Designing a minibinder against a DUF503 domain-containing protein

The target is a DUF503 domain-containing protein from Candidatus Coatesbacteria, and the sequence shown may be one domain of it.

Target sequence: MLYVGVLEAELFIPEARSKKERRRVVNSLKERARSRYKIAAAEVGDADRLQAATLAFATAAGSCTTVEETLDTIERLVYSGEAEVTWIRRAVRSAEELWD

Starting binder sequence: MEEIIFDRREFESVEVETRRGKALALRRKRGSETLILRVYYLKEEGKAYLNYMGLPYQVIFEGDRIILRRLDMSMLELYERVKNSYGQYLFILR

Modelled complex:
């Protein structure tokens, strides 16, 4: 059965003094998620905030446990970065919840 | 703007590791959903703050309730306020 996991994280980047510095921090997390873990990653929300960003991640697997483990890995990844994490919300949804 | 009221008993206090050291967060699990909120404590004010879903709030612990009171400021202003904080004391939920 299909399971989909999503995670949103709000980042606070107190040392970002330019949009270039902000972009470096944000892109580092996105690229690590994509390349190391093969996880979909995107910036969402208002990208004009100099010291803040919202990142979204998504994964799919054939078991709820696999999806939850991947979300745990993403959570550890975002906490390991240069930014402070101000909030996270995450959820798992089944095929039944998605289609009918 | 209305206050958001949470059941304090649904949340646990957790420490999270950041580049700046350990920090306080509040975590709530409801089935397959999890919410984690970083709490900023300003020692000089004796007050706690957080970002809830992109909006700035003061956090008030009162009995079995966590009360989020909307602040009349932008998120950027909140971040500037907490950025210069000397107090990152952990709040312990009962």
């Amino acid at each position: 059965m299909l399971y989909v996991g999503v995670l949103e994280a709000e980042l606070f980047i107190p040392e970002a003094r330019s949009k270039k510095e902000r972009r470096r921090v944000v892109n580092s997390l996105k690229e690590r998620a994509r390349s190391r873990y093969k996880i979909a990653a995107a910036e969402v929300g208002d990208a004009d905030r100099l010291q803040a960003a919202t990142l979204a991640f998504a994964t799919a697997a054939g078991s709820c446990t696999t999806v939850e483990e991947t979300l745990d890995t993403i959570e550890r990844l975002v906490y390991s970065g240069e930014a402070e994490v101000t909030w996270i919300r995450r959820a798992v949804r089944s095929a039944e919840e998605l289609w009918d | 703007m209305e206050e958001i009221i949470f059941d304090r008993r649904e949340f646990e206090s957790v420490e999270v590791e950041t580049r700046r050291g350990k920090a306080l967060a509040l975590r709530r699990k409801r089935g397959s959903e999890t919410l984690i909120l970083r709490v900023y404590y300003l020692k000089e004010e004796g007050k706690a703050y957080l970002n809830y879903m992109g909006l700035p709030y003061q956090v008030i612990f009162e009995g079995d309730r966590i009360i989020l009171r909307r602040l009349d400021m932008s998120m950027l202003e909140l971040y500037e306020r907490v950025k210069n904080s000397y107090g990152q004391y952990l709040f312990i939920l009962r």

Every structure and every outcome described here was computed; none was measured in a laboratory.

Round 1. The starting design served as the first parent, meaning the best design so far, against which each round was compared. The mutations were I36V and Y79R. Binder I36, in strand 4, paired through its backbone with target I88 and packed against it. Binder Y79, in helix 1, packed on target F12, A52 and T86 and hydrogen-bonded to target E10. The pair was predicted to be strongly damaging, so the parent stayed. V36 kept the backbone pairing but lost the packing. R79 gained a salt bridge with target E84 and still touched F12. A likely factor is the loss of the aromatic ring at position 79, which the new charge pairing did not make up for, though the round did not separate the two mutations.

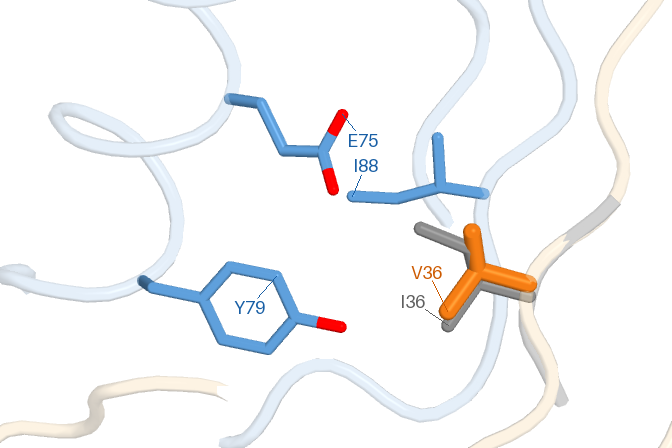
Close-up of I36V in the binder, with the old side chain in gray, the new one in orange, and target residues E75, Y79 and I88 in blue. The close-ups each come from a single predicted structure, whose polar contacts are dashed; only those that persist from model to model count as bonds in the text.

Round 2. Both mutations fell in strand 4 of the binder: L35Y and R38V. L35 had only light contact with target I88 and R89. R38 formed a salt bridge with target E84, packed on target T86 and paired with it through the backbone. The double mutant was predicted to be advantageous and became the new parent. Y35 now packed on target W87 and R89, while V38 packed on target V85 and T86 and kept the backbone pairing. Binder R20 also picked up a salt bridge with E84. The gain may reflect larger aromatic and nonpolar contacts along the target strand, but the share owed to each mutation is unknown.

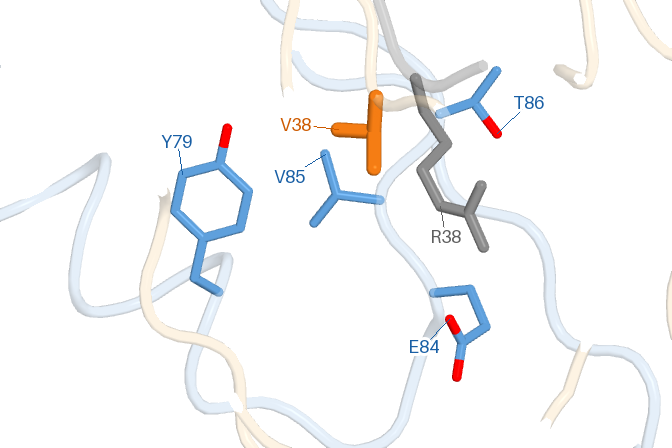
Close-up of R38V in the binder, with target residues Y79, E84, V85 and T86.

Round 3. Next came V38W and N51L. V38 packed on target V85 and T86, and N51, in strand 6, packed on T86. Together the mutations were predicted to be strongly damaging, and the parent was kept. Yet the listed contacts grew: W38 reached target Y79 as well as V85 and T86, and L51 added target F12. The contacts therefore do not explain the result. One possibility is that the added bulk was poorly accommodated, at one position or both.

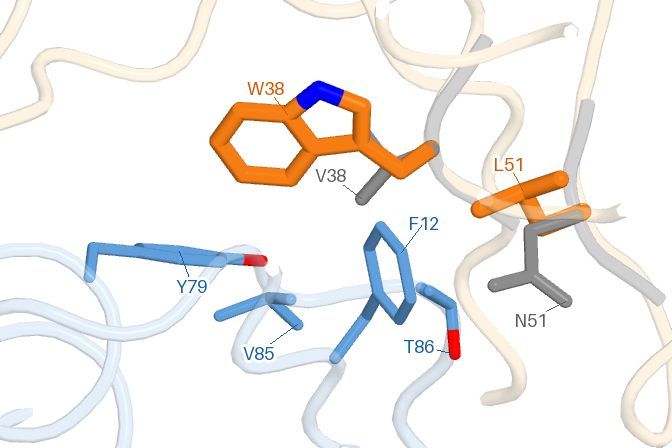
Close-up of V38W and N51L in the binder, with target residues F12, Y79, V85 and T86.

Round 4. This round paired E33R with L76G. E33, at the edge of the interface in strand 4, packed on target R93 and formed a salt bridge with it. L76, in helix 1, packed on target P14 and Q51. The prediction was again strongly damaging, and the parent was unchanged. Neither new residue was placed reliably by the model, so no new contacts can be described with confidence. Charge offers a plausible partial reason, since R33 would bring a positive side chain towards the positive R93 of the target, but removing the leucine side chain may have mattered too.

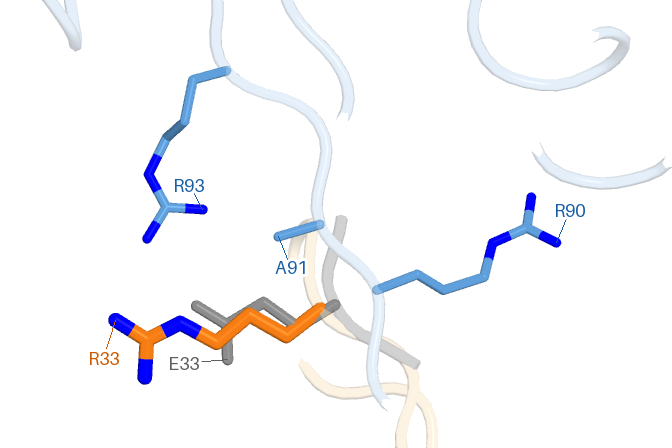
Close-up of E33R in the binder, with target residues R90, A91 and R93.

Round 5. M53G and Y79W were tried together. M53, in a loop, had no lasting contact with the target in this parent. Binder Y79 packed on target F12, P14 and E84. The combination was predicted to be advantageous and replaced the parent. G53 still made no lasting contact, and W79 packed on the same three target residues as the tyrosine had. The larger aromatic surface of tryptophan is a reasonable explanation, although M53G could have contributed in a way the contacts do not show.

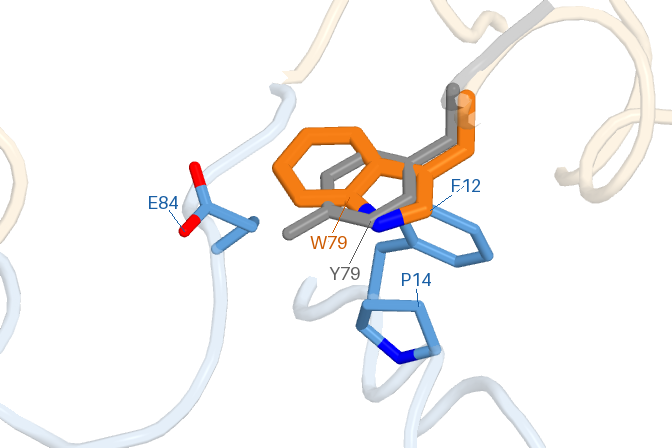
Close-up of Y79W in the binder, with target residues F12, P14 and E84.

Round 6. The mutations were E33W and Y40F. E33 packed on target A91 and R93 and held its salt bridge with R93. Y40, in strand 5, only grazed target F12 and E84. The pair was predicted to be damaging, and the parent remained. W33 still packed on A91 and R93, but it could not form the salt bridge. F40 had no lasting contact, and the neighboring binder residue S32 lost its backbone pairing with target V92. Losing the negative charge opposite R93 is a likely contributor, not an isolated cause.

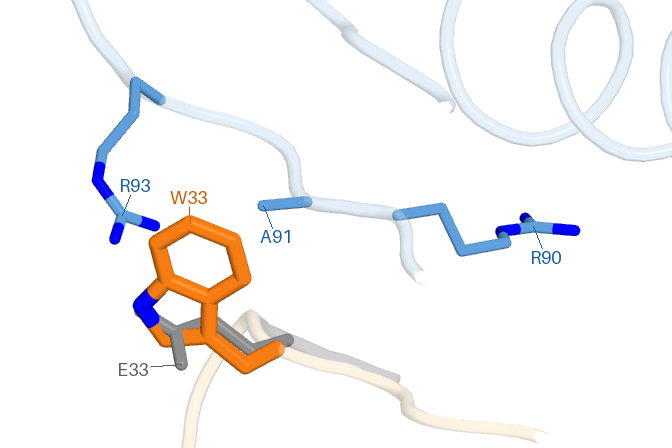
Close-up of E33W in the binder, with target residues R90, A91 and R93.

Round 7. I36T and L76Q each replaced a nonpolar side chain with a polar one. I36 packed on target I88 and paired with its backbone. L76 packed on target F12, P14 and Q51. The change was predicted to be tolerated, with no clear gain, so the parent stayed. T36 kept the backbone pairing without the packing, and Q76 exchanged its packing for a hydrogen bond to Q51. Elsewhere, binder R27 gained a salt bridge with target E75, while S32 lost its backbone pairing with V92. These gains may have offset the losses.

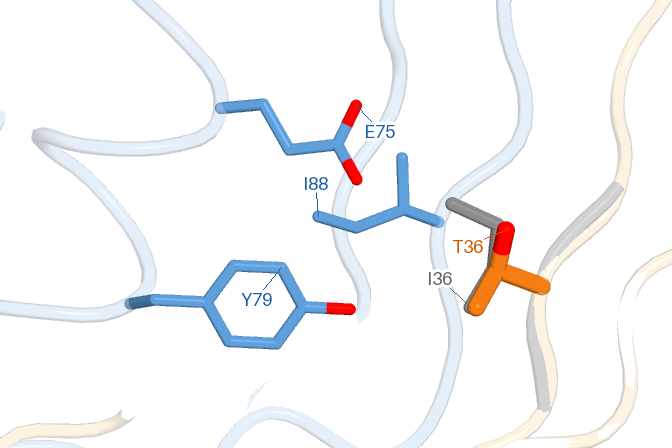
Close-up of I36T in the binder, with target residues E75, Y79 and I88.

Round 8. I36T was tried again, this time with I92L. I36 had the same packing and backbone pairing with target I88, while I92, in a loop near the end of the chain, had no lasting target contact. The outcome was predicted to be about neutral, and the parent was retained. T36 again kept only the backbone pairing, the salt bridge between binder R27 and target E75 reappeared, and L92 stayed clear of the target. The preserved backbone pairing may help explain why a smaller, more polar residue was accepted at position 36.

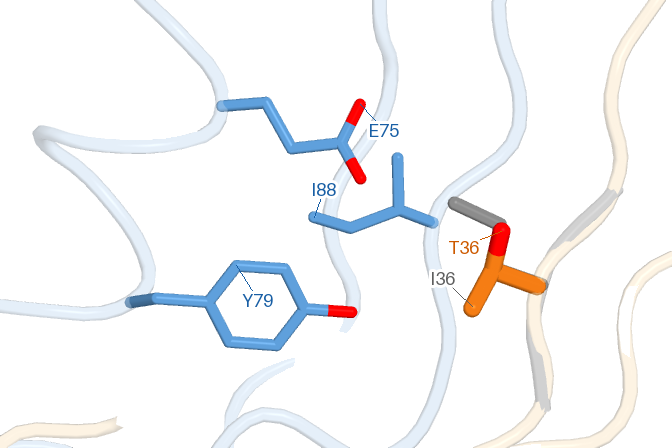
Close-up of I36T in the binder, with target residues E75, Y79 and I88.

Round 9. The mutations R20H and Y86N both lay in binder loops facing target E84. R20 formed salt bridges with target E15 and E84, and Y86 hydrogen-bonded to E84. Together they were predicted to be damaging, leaving the parent in place. H20 kept a hydrogen bond to E84 but lost the link to E15, and N86 had no lasting contact. Weaker engagement of this acidic patch is the likely reason, with the two contributions unseparated.

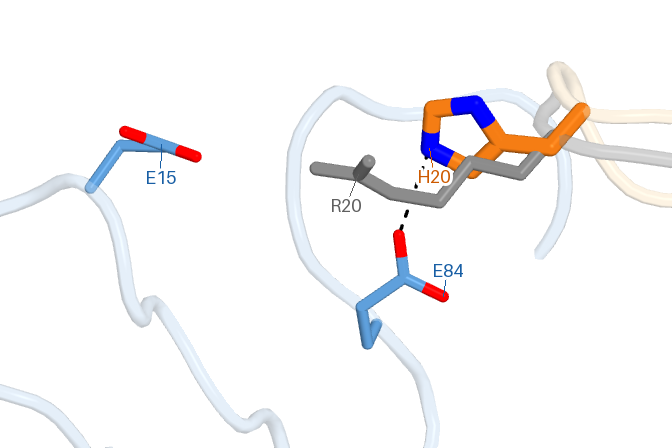
Close-up of R20H in the binder, with target residues E15 and E84.

Round 10. G54D was combined with L76Q. G54, in a loop, did not hold any contact with the target, whereas L76 packed on target F12, P14 and Q51. The design was predicted to be on a par with the parent, which was not replaced. D54 made only slight contact with target F12 and A52, and Q76 formed a hydrogen bond to Q51. That polar contact may have compensated for the lost packing.

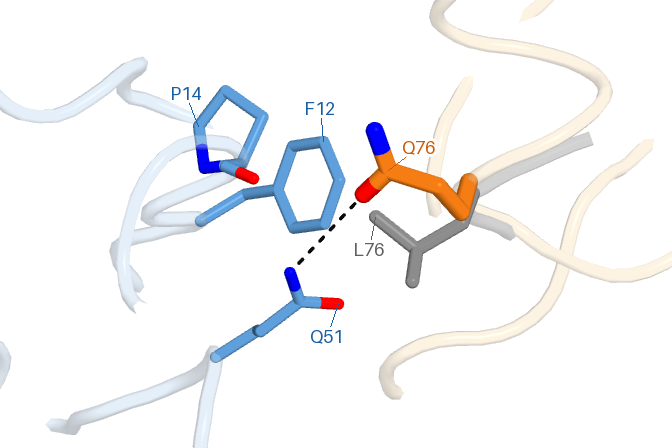
Close-up of L76Q in the binder, with target residues F12, P14 and Q51.

Round 11. V16A and M75Y came next. V16, in strand 2, packed on target Y79, and M75, in helix 1, packed on target F12. The pair was predicted to be damaging, so the parent carried on. Both new residues touched the same target residues as before, while binder L76 lost its packing on target P14. Alanine offers less nonpolar surface than valine, which may have weakened the contact with Y79, but the effect of M75Y cannot be told apart.

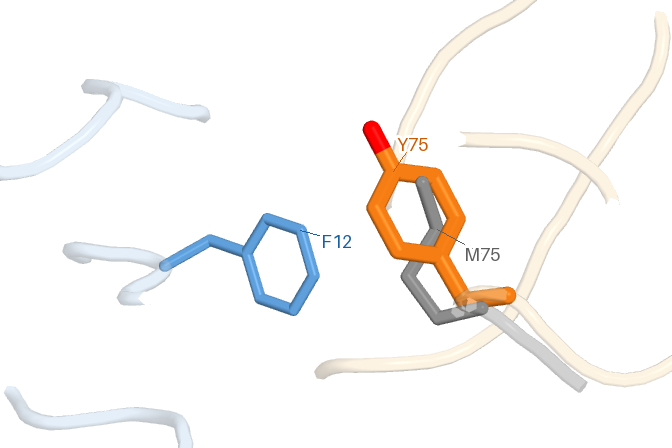
Close-up of M75Y in the binder, with target residue F12.

Round 12. N51A and L76Q were made together. N51 packed on target T86, and L76 on target F12, P14 and Q51. The prediction was that both were tolerated as a pair, and the parent did not change. A51 packed on F12 and formed a hydrogen bond to T86 through its own backbone, while Q76 made only light contact with P14 and Q51. The result suggests that the asparagine side chain was not essential in this setting.

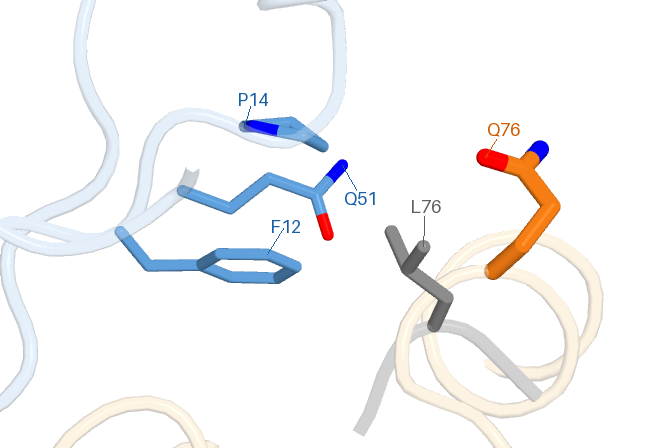
Close-up of L76Q in the binder, with target residues F12, P14 and Q51.

Round 13. The mutations were E17L and V38T. E17, in strand 2, grazed target Y79, and V38 packed on target V85 and T86 while pairing with the T86 backbone. The outcome was predicted to be essentially unchanged, and the parent stayed. L17 still grazed Y79. T38 kept the backbone pairing, and its side chain hydrogen-bonded to the backbone of V85. Threonine is close to valine in size, which plausibly made the exchange easy to absorb.

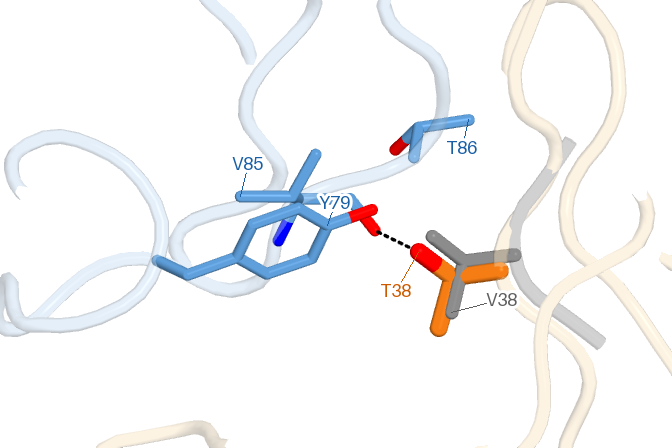
Close-up of V38T in the binder, with target residues Y79, V85 and T86.

Round 14. V16M and N51L were introduced. V16 packed on target Y79, and N51 on target T86. The double mutant was predicted to be strongly damaging and was not carried forward. M16 still packed on Y79, and L51 touched both F12 and T86, though binder L76 lost its packing on F12. The contacts give no full explanation. Extra bulk at either position is a possible cause.

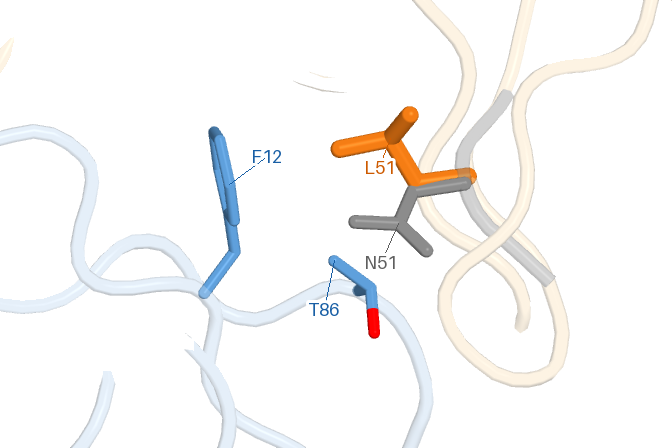
Close-up of N51L in the binder, with target residues F12 and T86.

Round 15. R20I and E33D altered two charged positions. R20 formed salt bridges with target E15 and E84, and E33 formed one with target R93 while packing on A91 and R93. The pair was predicted to be strongly damaging, and the parent held. I20 merely grazed E84, and D33 kept its salt bridge but lost the packing. Isoleucine has no charge to offer the two target acids, which is a likely part of the cause; the shorter D33 may also have contributed.

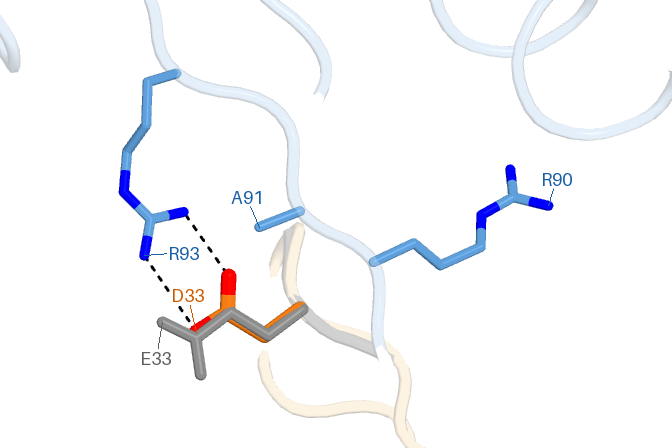
Close-up of E33D in the binder, with target residues R90, A91 and R93.

Round 16. L37N and L76D were the mutations. L37, in strand 4, lightly touched target T86 and W87, and L76 packed on target F12, P14 and Q51. Together they were predicted to be strongly damaging, so the parent remained. N37 kept its light contact. D76 hydrogen-bonded to Q51 but lost the packing, and S32 lost its contacts with target V92. A negative charge in place of a nonpolar side chain may have been costly, though L37N cannot be excluded.

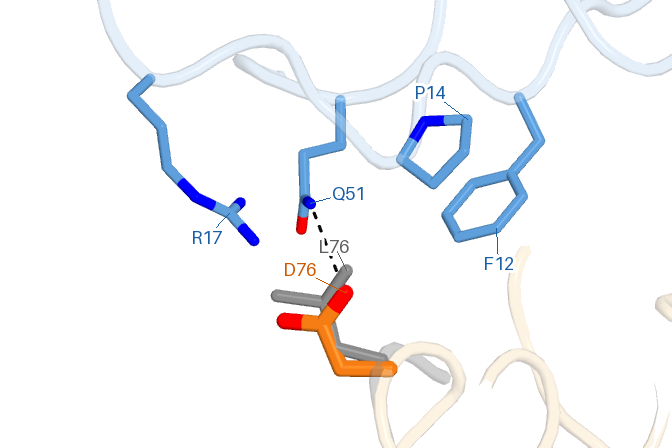
Close-up of L76D in the binder, with target residues F12, P14, R17 and Q51.

The best design overall was therefore the parent set in round 5, carrying L35Y, R38V, M53G and Y79W. It was predicted to be far better than the starting design.

Final binder sequence: MEEIIFDRREFESVEVETRRGKALALRRKRGSETYILVVYYLKEEGKAYLNYGGLPYQVIFEGDRIILRRLDMSMLELWERVKNSYGQYLFILR

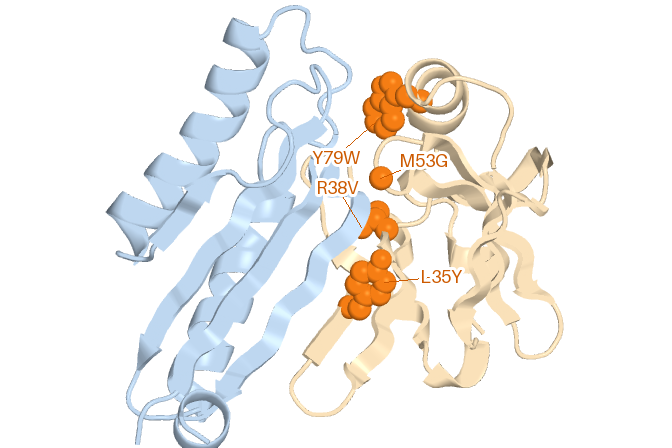
The whole final complex, with the target in pale blue, the binder in pale orange, and the side chains that differ from the start as orange spheres.

What does this target want from a binder? The predictions favor a strand that pairs with the target's edge from T86 to V92, carrying an aromatic residue at position 35 and a compact one at 38, where V was kept and T was tolerated. Position 36 accepted T, provided the backbone pairing with I88 remained.

At position 79, the predictions favor a large aromatic side chain against target F12 and P14, and they speak against arginine. Position 76 suits L, with neutral Q tolerated in three pairings; G and D both appeared in strongly damaging pairs. At 51, N or A is the safer choice, since L was in two strongly damaging pairs despite its added contacts.

Charge matters at the edges. The predictions favor R at position 20, facing target E15 and E84, and E at position 33, facing target R93. Every replacement tried at these two positions belonged to a damaging pair. V is the best-supported choice at 16, as both A and M also appeared in damaging pairs. Because the mutations were made in pairs, these preferences remain inferences, and a longer list of contacts should not be taken as proof of a better design.